# Binder variants against an archaeal DUF5611 domain-containing protein

The target is a DUF5611 domain-containing protein from Archaea.

Target sequence: MWDLMQEYDIRRGHHKNIEGDRLPELVREIFGKVNQMDDGFLETSFGALDMLRIKPQDKKVILVDTKMNPGVDEATAGDTIRKYNEFLQRATGFSAKERSKRIQKKAKEGAQ

Starting minibinder: NEEDLSPDEKEMRKLFKEMVKVLEKKGVKIKRDKNGAPIFEKELDAKIAFGLYMLLLQGDYDFEKNYDKLKKKFEKQ

Computed backbone of the complex, before any changes:
């Protein structure tokens, strides 16, 4: 599996929570830092995330790109996963379970 | 403090442990640094571990099936 751009659905009405400066503020709040890149992506790093890049595509979808280091200790791995899921829940309005179900449903529909 | 861990944090640490255990079960040689963090000496093993972690973040916890798929994919490279 390569590093691929992930598309996460945004729950209806939740795009307001990431409009304007709200998304950079959320990224900084959860991950501690944020940089605005020339290509419109926000970029940060934390724990096992050597790179996390985030961009709203439209009102319905946020794009997320990651580079992971699996060579971190267990506490760092767990904290990274927790913060990643917290960010996505606050940004999209969907829980990790809801996002997993939506991703798997789309993959099944696309494979068939 | 261990007792301050939320149920979600405990589950995520457990899933990471399970991922590492599956790698060991499949014969991946894993060394540990002073903090217990896994070290992968072979490039193939590191690529597979990256893939498993990416799938874990996406909510796919079938580490044995995913290991087999990733190994076949990367061995052809």
């Amino acid at each position: 599996m390569w590093d691929l751009m992930q598309e996460y659905d945004i729950r209806r009405g939740h795009h307001k929570n990431i409009e304007g400066d709200r998304l950079p503020e959320l990224v900084r709040e959860i991950f501690g830092k944020v940089n605005q890149m020339d290509d419109g992506f926000l970029e940060t790093s934390f724990g096992a995330l050597d790179m996390l890049r985030i961009k709203p595509q439209d009102k319905k979808v946020i794009l997320v790109d990651t580079k992971m280091n699996p060579g971190v200790d267990e506490a760092t791995a767990g904290d990274t996963i927790r913060k990643y899921n917290e960010f996505l829940q606050r940004a999209t309005g969907f829980s990790a379970k809801e996002r997993s179900k939506r991703i798997q449903k789309k993959a099944k529909e696309g494979a068939q | 403090n261990e007792e301050d861990l939320s149920p979600d944090e405990k589950e995520m640490r457990k899933l990471f442990k399970e991922m590492v255990k599956v790698l060991e079960k499949k014969g991946v040689k894993i060394k540990r640094d002073k903090n217990g963090a896994p070290i992968f000496e072979k490039e193939l093993d590191a690529k597979i571990a990256f893939g498993l972690y990416m799938l874990l973040l996406q909510g796919d916890y079938d580490f044995e099936k995913n290991y087999d798929k990733l190994k076949k994919k990367f061995e052809k490279q």

Every structure and every effect on binding described here is a computer prediction, not a measurement.

## Helix 1 and the middle of helix 2

Trial 1 makes three replacements in the starting binder, F16V, Y53F and Q77A, and together they are expected to hurt. Originally, Phe16 in helix 1 lies against the target's Glu74 and Ala77. Tyr53 in helix 2 touches target residues Ala48, Met68, Pro70, Ala77 and Ile81 and hydrogen-bonds to the Ala77 backbone, while the binder's terminal Gln77 has no lasting contact. The variant cannot be placed reliably on the target. Losing a ring at 16 or a hydroxyl at 53 could contribute, but the effects cannot be separated. The starting design remains the template, the best design so far, on which each trial builds.

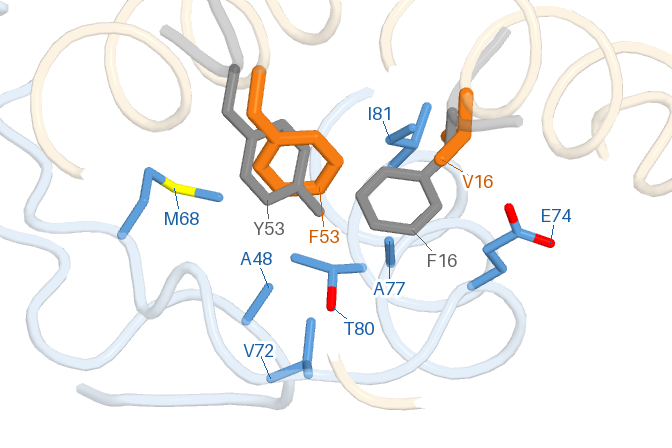
Y53F and F16V, with old side chains in gray, new ones in orange and target residues, including Met68, Glu74, Ala77 and Ile81, in blue. Here and below, any dashes link polar atoms that lie close in one sampled model; the text goes by what most predictions agree on, which may be fewer bonds.

Trial 2, R13A, is also expected to hurt. Arg13 rests along the target's Glu74 and Ala75, and with alanine there, no dependable binding arrangement emerges. A methyl group probably cannot cover that surface, and the positive charge may also have suited the acidic surroundings.

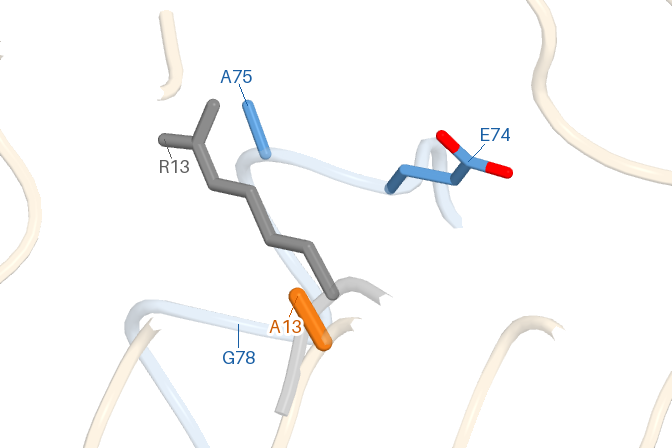
R13A beside the target's Glu74, Ala75 and Gly78.

Trial 3 combines R13M, F16A and Y53I, a set expected to hurt binding. It alters the side chains facing the target's Glu74, Ala75 and Ala77, and again the binder's position is too uncertain to show new contacts. No single replacement can be blamed, and none is kept.

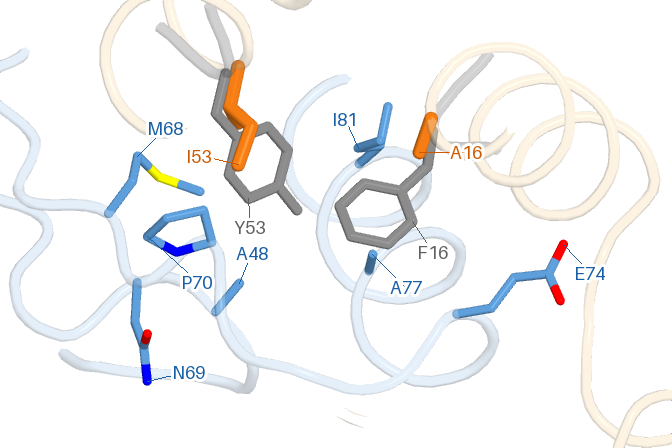
Y53I and F16A laid onto the earlier design's pose, near the target's Met68, Pro70, Glu74, Ala77 and Ile81.

## Helices 2 and 3 around the target's Met68 and Trp2

In trial 4, the helix 2 replacement F50E is expected to help a great deal. Phe50 leans on the target's Met68, Asn69 and Pro70. Glu50 still touches Met68 and Pro70, reaches the target's Trp2, and forms a hydrogen bond to the Met68 backbone. The binder's Met54 also settles against Trp2 and Met68, although its Lys17 loses a salt bridge to the target's Glu74.

Met68 belongs to a target strand, and a carboxylate can accept a hydrogen bond from an exposed backbone NH far better than a phenyl ring can. That is a likely source of the gain. The Glu50 design becomes the template.

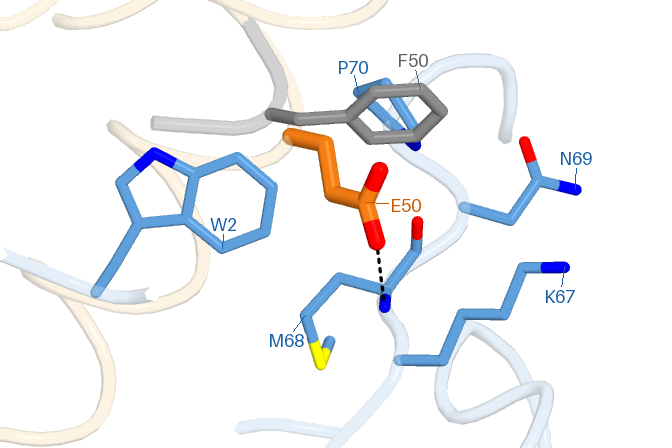
F50E among the target's Trp2, Lys67, Met68, Asn69 and Pro70.

Trial 5 puts F74R into helix 3, with little change expected. Both side chains lie against the target's Trp2, which is reasonable because arginine's flat guanidinium group can sit on an aromatic ring. The binder's Lys17 regains its salt bridge and its Lys47 backbone hydrogen-bonds to Trp2, without a net benefit. Phe74 stays.

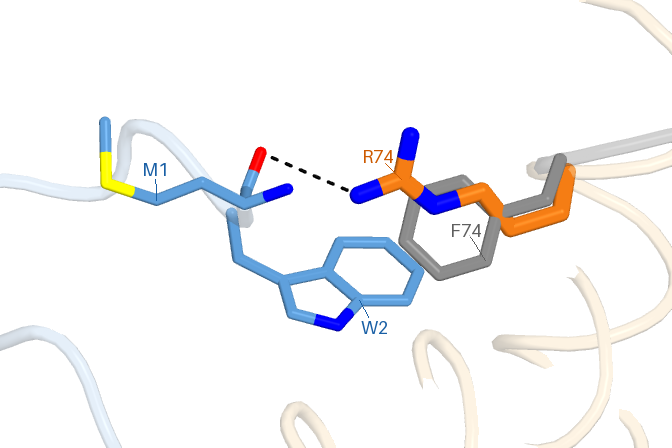
F74R next to the target's Met1 and Trp2.

E50Q, in trial 6, is expected to be neutral. Gln50 keeps the hydrogen bond to the target's Met68 backbone and the contacts with Met68 and Pro70, but leaves Trp2. Nearby, the binder's Tyr53 picks up the target's Asn69 and its Met54 loses Met68. Since an uncharged amide does about as well, reach and hydrogen bonding seem to matter more here than negative charge. The template keeps Glu50.

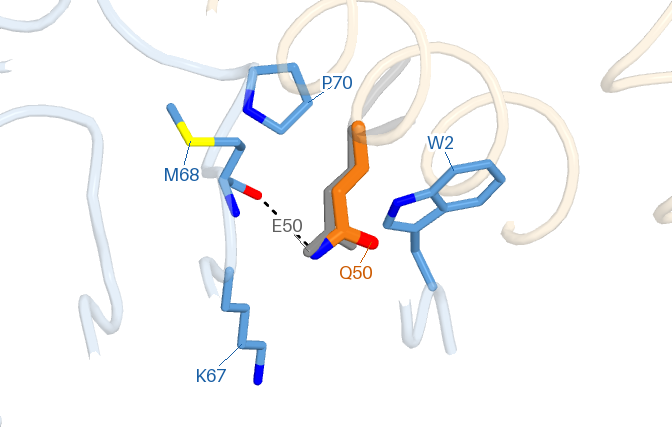
E50Q with the target's Trp2, Lys67, Met68 and Pro70.

Trial 7 tries E50V, which is expected to hurt badly. Val50 touches only the target's Pro70, giving up Trp2, Met68 and the backbone hydrogen bond, and the return of the binder's Lys17 salt bridge does not compensate. Glutamate and glutamine both make that hydrogen bond and both outperform phenylalanine and valine, which suggests that this position needs a fairly long side chain with a polar tip. Valine is rejected.

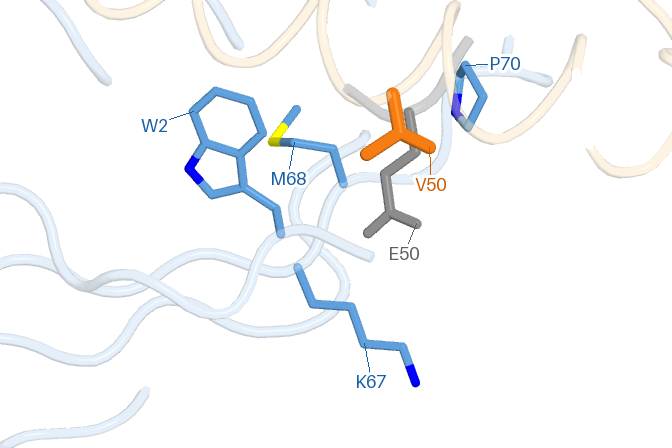
E50V facing the target's Trp2, Lys67, Met68 and Pro70.

For trial 8, F74Y, no real difference is expected. Tyr74 keeps a ring against the target's Trp2 and adds a hydrogen bond to it. That bond may merely replace one to water, and the template is unchanged.

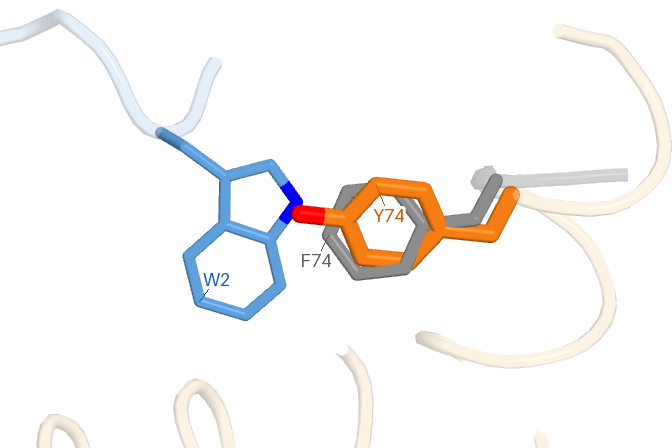
F74Y alongside the target's Trp2.

Trial 9 makes M54K in helix 2, and this is expected to help. Met54 touches the target's Trp2 and Met68. Lys54 gives up Trp2, stays against Met68 and hydrogen-bonds to the backbone of the target's Thr66. Lysine plausibly does two jobs, with its hydrocarbon stem standing in for methionine and its amino group donating to a backbone carbonyl. The template now carries Glu50 and Lys54, one helical turn apart and bonded to the same target strand.

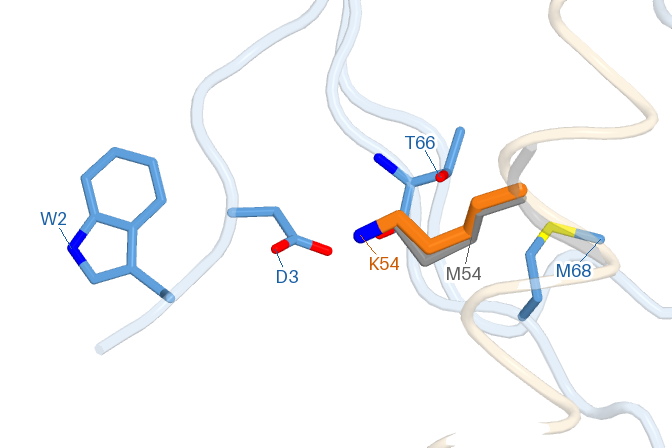
M54K near the target's Trp2, Asp3, Thr66 and Met68.

## Strand 2, the C-terminus and the helical face

Trial 10, P38L in strand 2, is expected to leave binding about the same. Leu38 keeps proline's contact with the target's Gly71 and adds a backbone-to-backbone hydrogen bond with Val72. Unlike proline, leucine has a backbone NH to donate. However, the binder's Ala37 loses the target's Asp73 and its Tyr53 loses Pro70, while its Leu70 gains Trp2. These shifts may cancel, and Leu38 is not adopted.

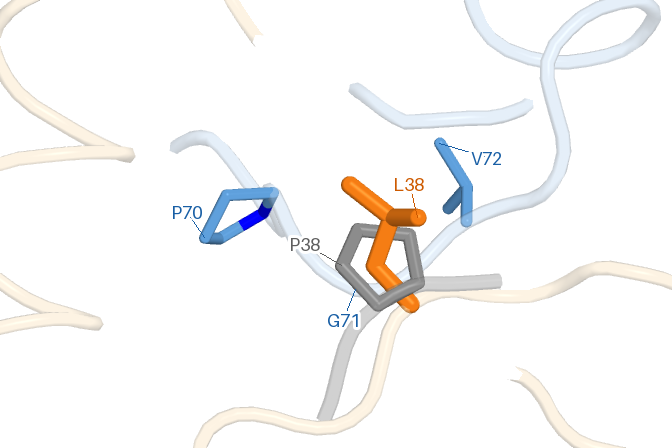
P38L by the target's Pro70, Gly71 and Val72.

Trial 11 is Q77M, expected neither to help nor to hurt. The binder's last residue makes no persistent contact with the target in either form, so the added hydrophobic group apparently has nothing to act on. Gln77 remains.

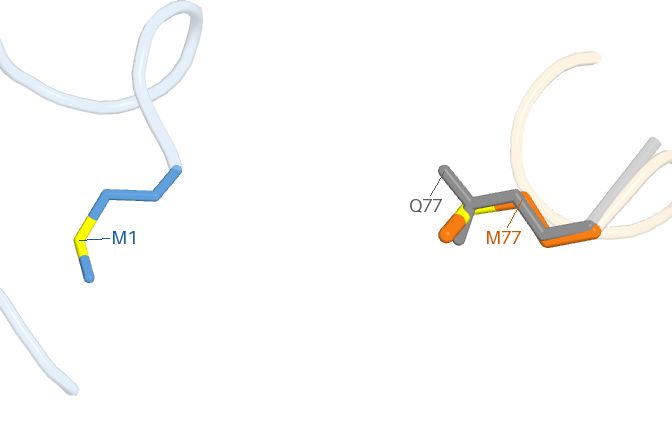
Q77M and the target's Met1.

With K54Y, trial 12 is expected to hurt. Tyr54 hydrogen-bonds to the target's Gln6 but abandons the Thr66 backbone and Met68. The binder's Gln58 switches its hydrogen bond from Gln6 to the target's Tyr8, and its Glu50 loses the bond to the Met68 backbone. The rigid ring seems to fit this polar network less well than flexible lysine, which the template retains.

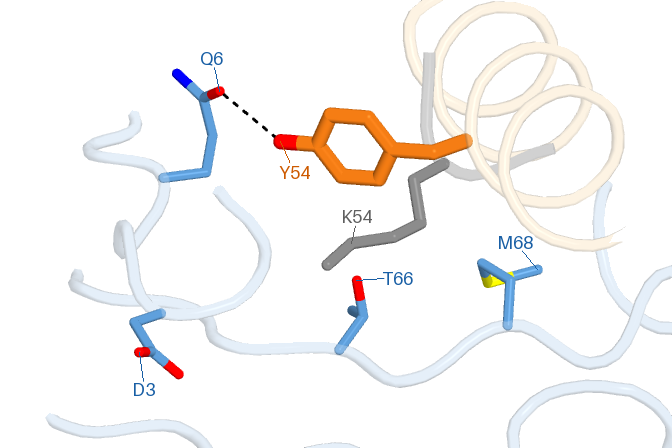
K54Y amid the target's Asp3, Gln6, Thr66 and Met68.

Trial 13 introduces A37S in strand 2, and no appreciable effect is expected. Ala37 touches the target's Val72 and Asp73. Ser37 stays against Val72 and exchanges the other contact for a hydrogen bond to the Asp73 backbone. It looks like an even trade, and Ala37 is kept.

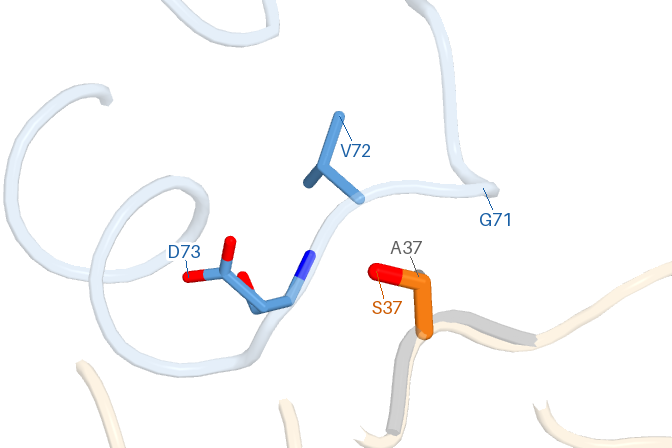
A37S beside the target's Gly71, Val72 and Asp73.

In trial 14, Y53I alone is expected to make little difference. Ile53 retains the target's Met68 and Pro70 but loses Ala48, Ala77, Ile81 and the hydrogen bond to the Ala77 backbone. The binder's Lys54 also slips off Met68. The contacts do not explain why so much can go at so little cost. The result hints that the helix 1 replacements were the trouble in trial 3, although that trial used a different template. Ile53 is not carried forward.

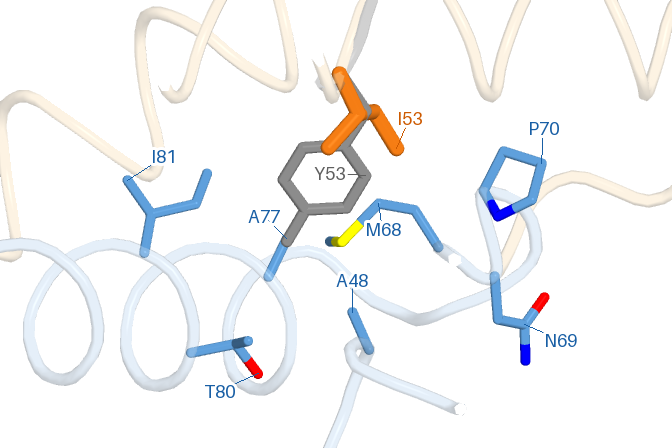
Y53I with target residues including Ala48, Met68, Pro70, Ala77 and Ile81.

Trial 15 brings together M12A, P38I and Y53L, and the combination is expected to help. In helix 1, Ala12 keeps methionine's contacts with the target's Gly78 and Ile81 but leaves Arg82. The binder's Asp8 now meets Arg82, and its Glu9 hydrogen-bonds to the target's Asp79 backbone. Ile38 stays on the target's Gly71 and pairs backbones with Val72, while the binder's Ala37 loses Asp73. Of tyrosine's target partners, Leu53 keeps only Met68.

Smaller side chains at 12 and 53 may let the helices seat more comfortably while strand 2 bonds to the target loop. None of the three is tested alone, however, and the related single replacements P38L and Y53I are neutral, so the credit belongs to the set. All three enter the template.

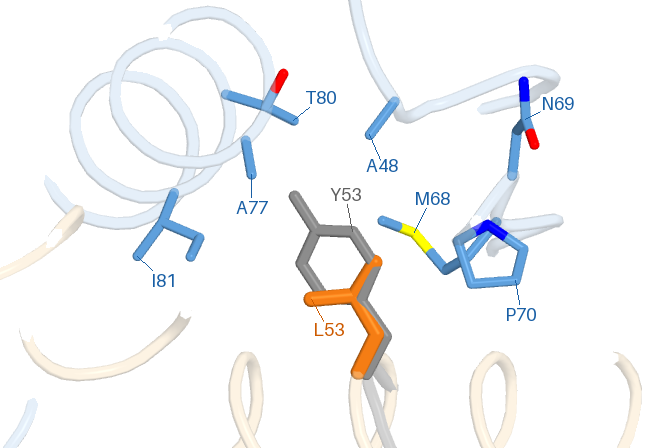
Y53L with target residues including Ala48, Met68, Pro70, Ala77 and Ile81.

## Loops and the interface rim

Trial 16 places G59T in the loop after helix 2, where it is expected to be neutral. Gly59 hydrogen-bonds through its backbone to the target's Ser100, whereas Thr59 rests against Ala96 and Ser100 without that bond. The extra surface probably just offsets the loss, and Gly59 stays.

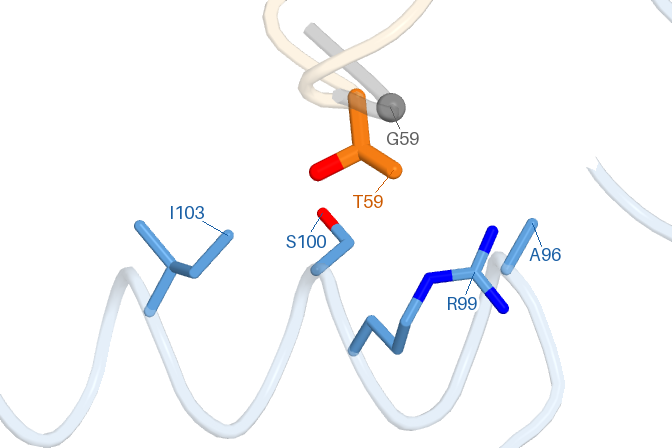
G59T near the target's Ala96, Arg99, Ser100 and Ile103.

Essentially no change is expected from N35K in trial 17. Either side chain at this loop position only grazes the target's Asp73, so the new positive charge is presumably too distant or too exposed to water to matter. The template keeps Asn35.

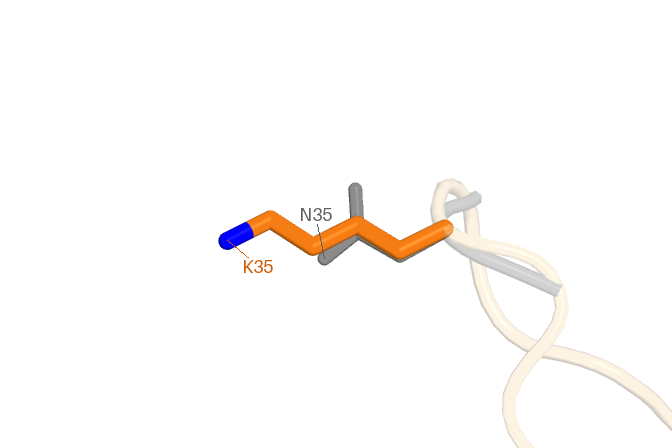
N35K, with no target residue close enough to be drawn.

Trial 18 combines K17R, F40M and G51V, with no net effect expected. Arg17 preserves the salt bridge that Lys17 makes with the target's Glu74 in this template. Met40 replaces phenylalanine against the target's Pro70, and Val51 reaches the target's Trp2 where glycine had no stable contact. The binder's Phe16 gains Val72, and its Ile38 and Leu53 gain Pro70. Against that, its Glu50 loses the hydrogen bond to Met68 and its Lys54 no longer touches that residue. Added nonpolar contact may balance these losses, and the set is not kept.

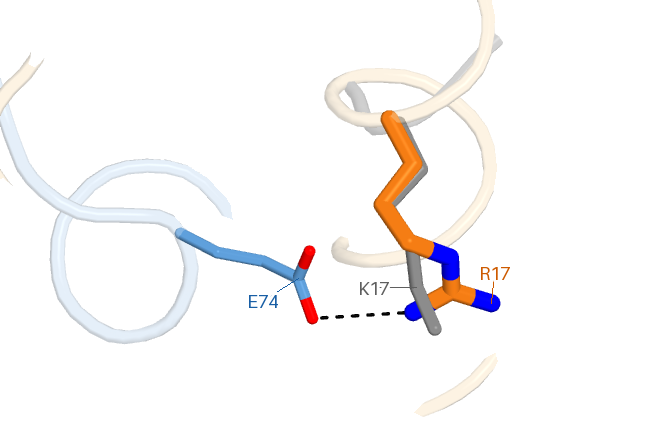
K17R opposite the target's Glu74.

## The interface as a whole

The best design overall comes from trial 15. It carries M12A, P38I, F50E, Y53L and M54K, has a confidently modelled interface, and is predicted to bind far better than the starting design.

Final sequence: NEEDLSPDEKEARKLFKEMVKVLEKKGVKIKRDKNGAIIFEKELDAKIAEGLLKLLLQGDYDFEKNYDKLKKKFEKQ

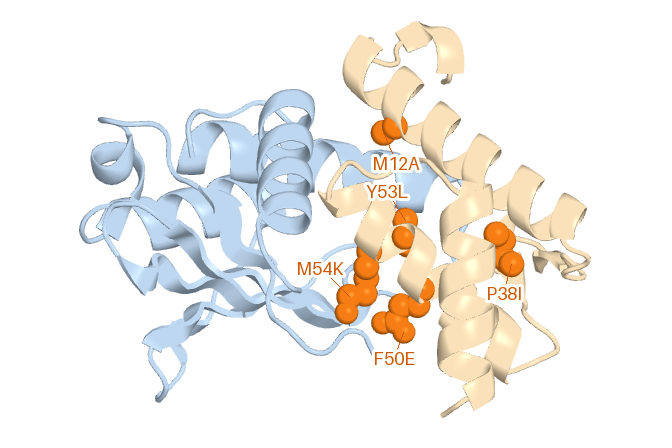
The whole final complex, with the target in pale blue, the binder in pale orange and the side chains that differ from the start as orange spheres.

The predictions most clearly favor long, flexible polar side chains that reach the backbone of the target strand from Thr66 to Met68. Binder position 50 does best with glutamate or glutamine, and in the final model Glu50 also forms a salt bridge with the target's Lys67. Position 54 does best with lysine. Phenylalanine or valine at 50 and tyrosine at 54 are the choices to avoid.

On helix 1, the predictions favor keeping Arg13 against the target's Glu74 and Ala75. Keeping Phe16 also looks prudent, though it is shortened only alongside other replacements. The binder's Leu56 and Leu57, never varied, supply nonpolar contact with the target's Ile81. Alanine at 12, isoleucine at 38 and leucine at 53 are favored as a group, so position 53 need not be aromatic. The replacements tried at binder positions 35, 37, 59, 74 and 77 make little predicted difference, even when they add a hydrogen bond.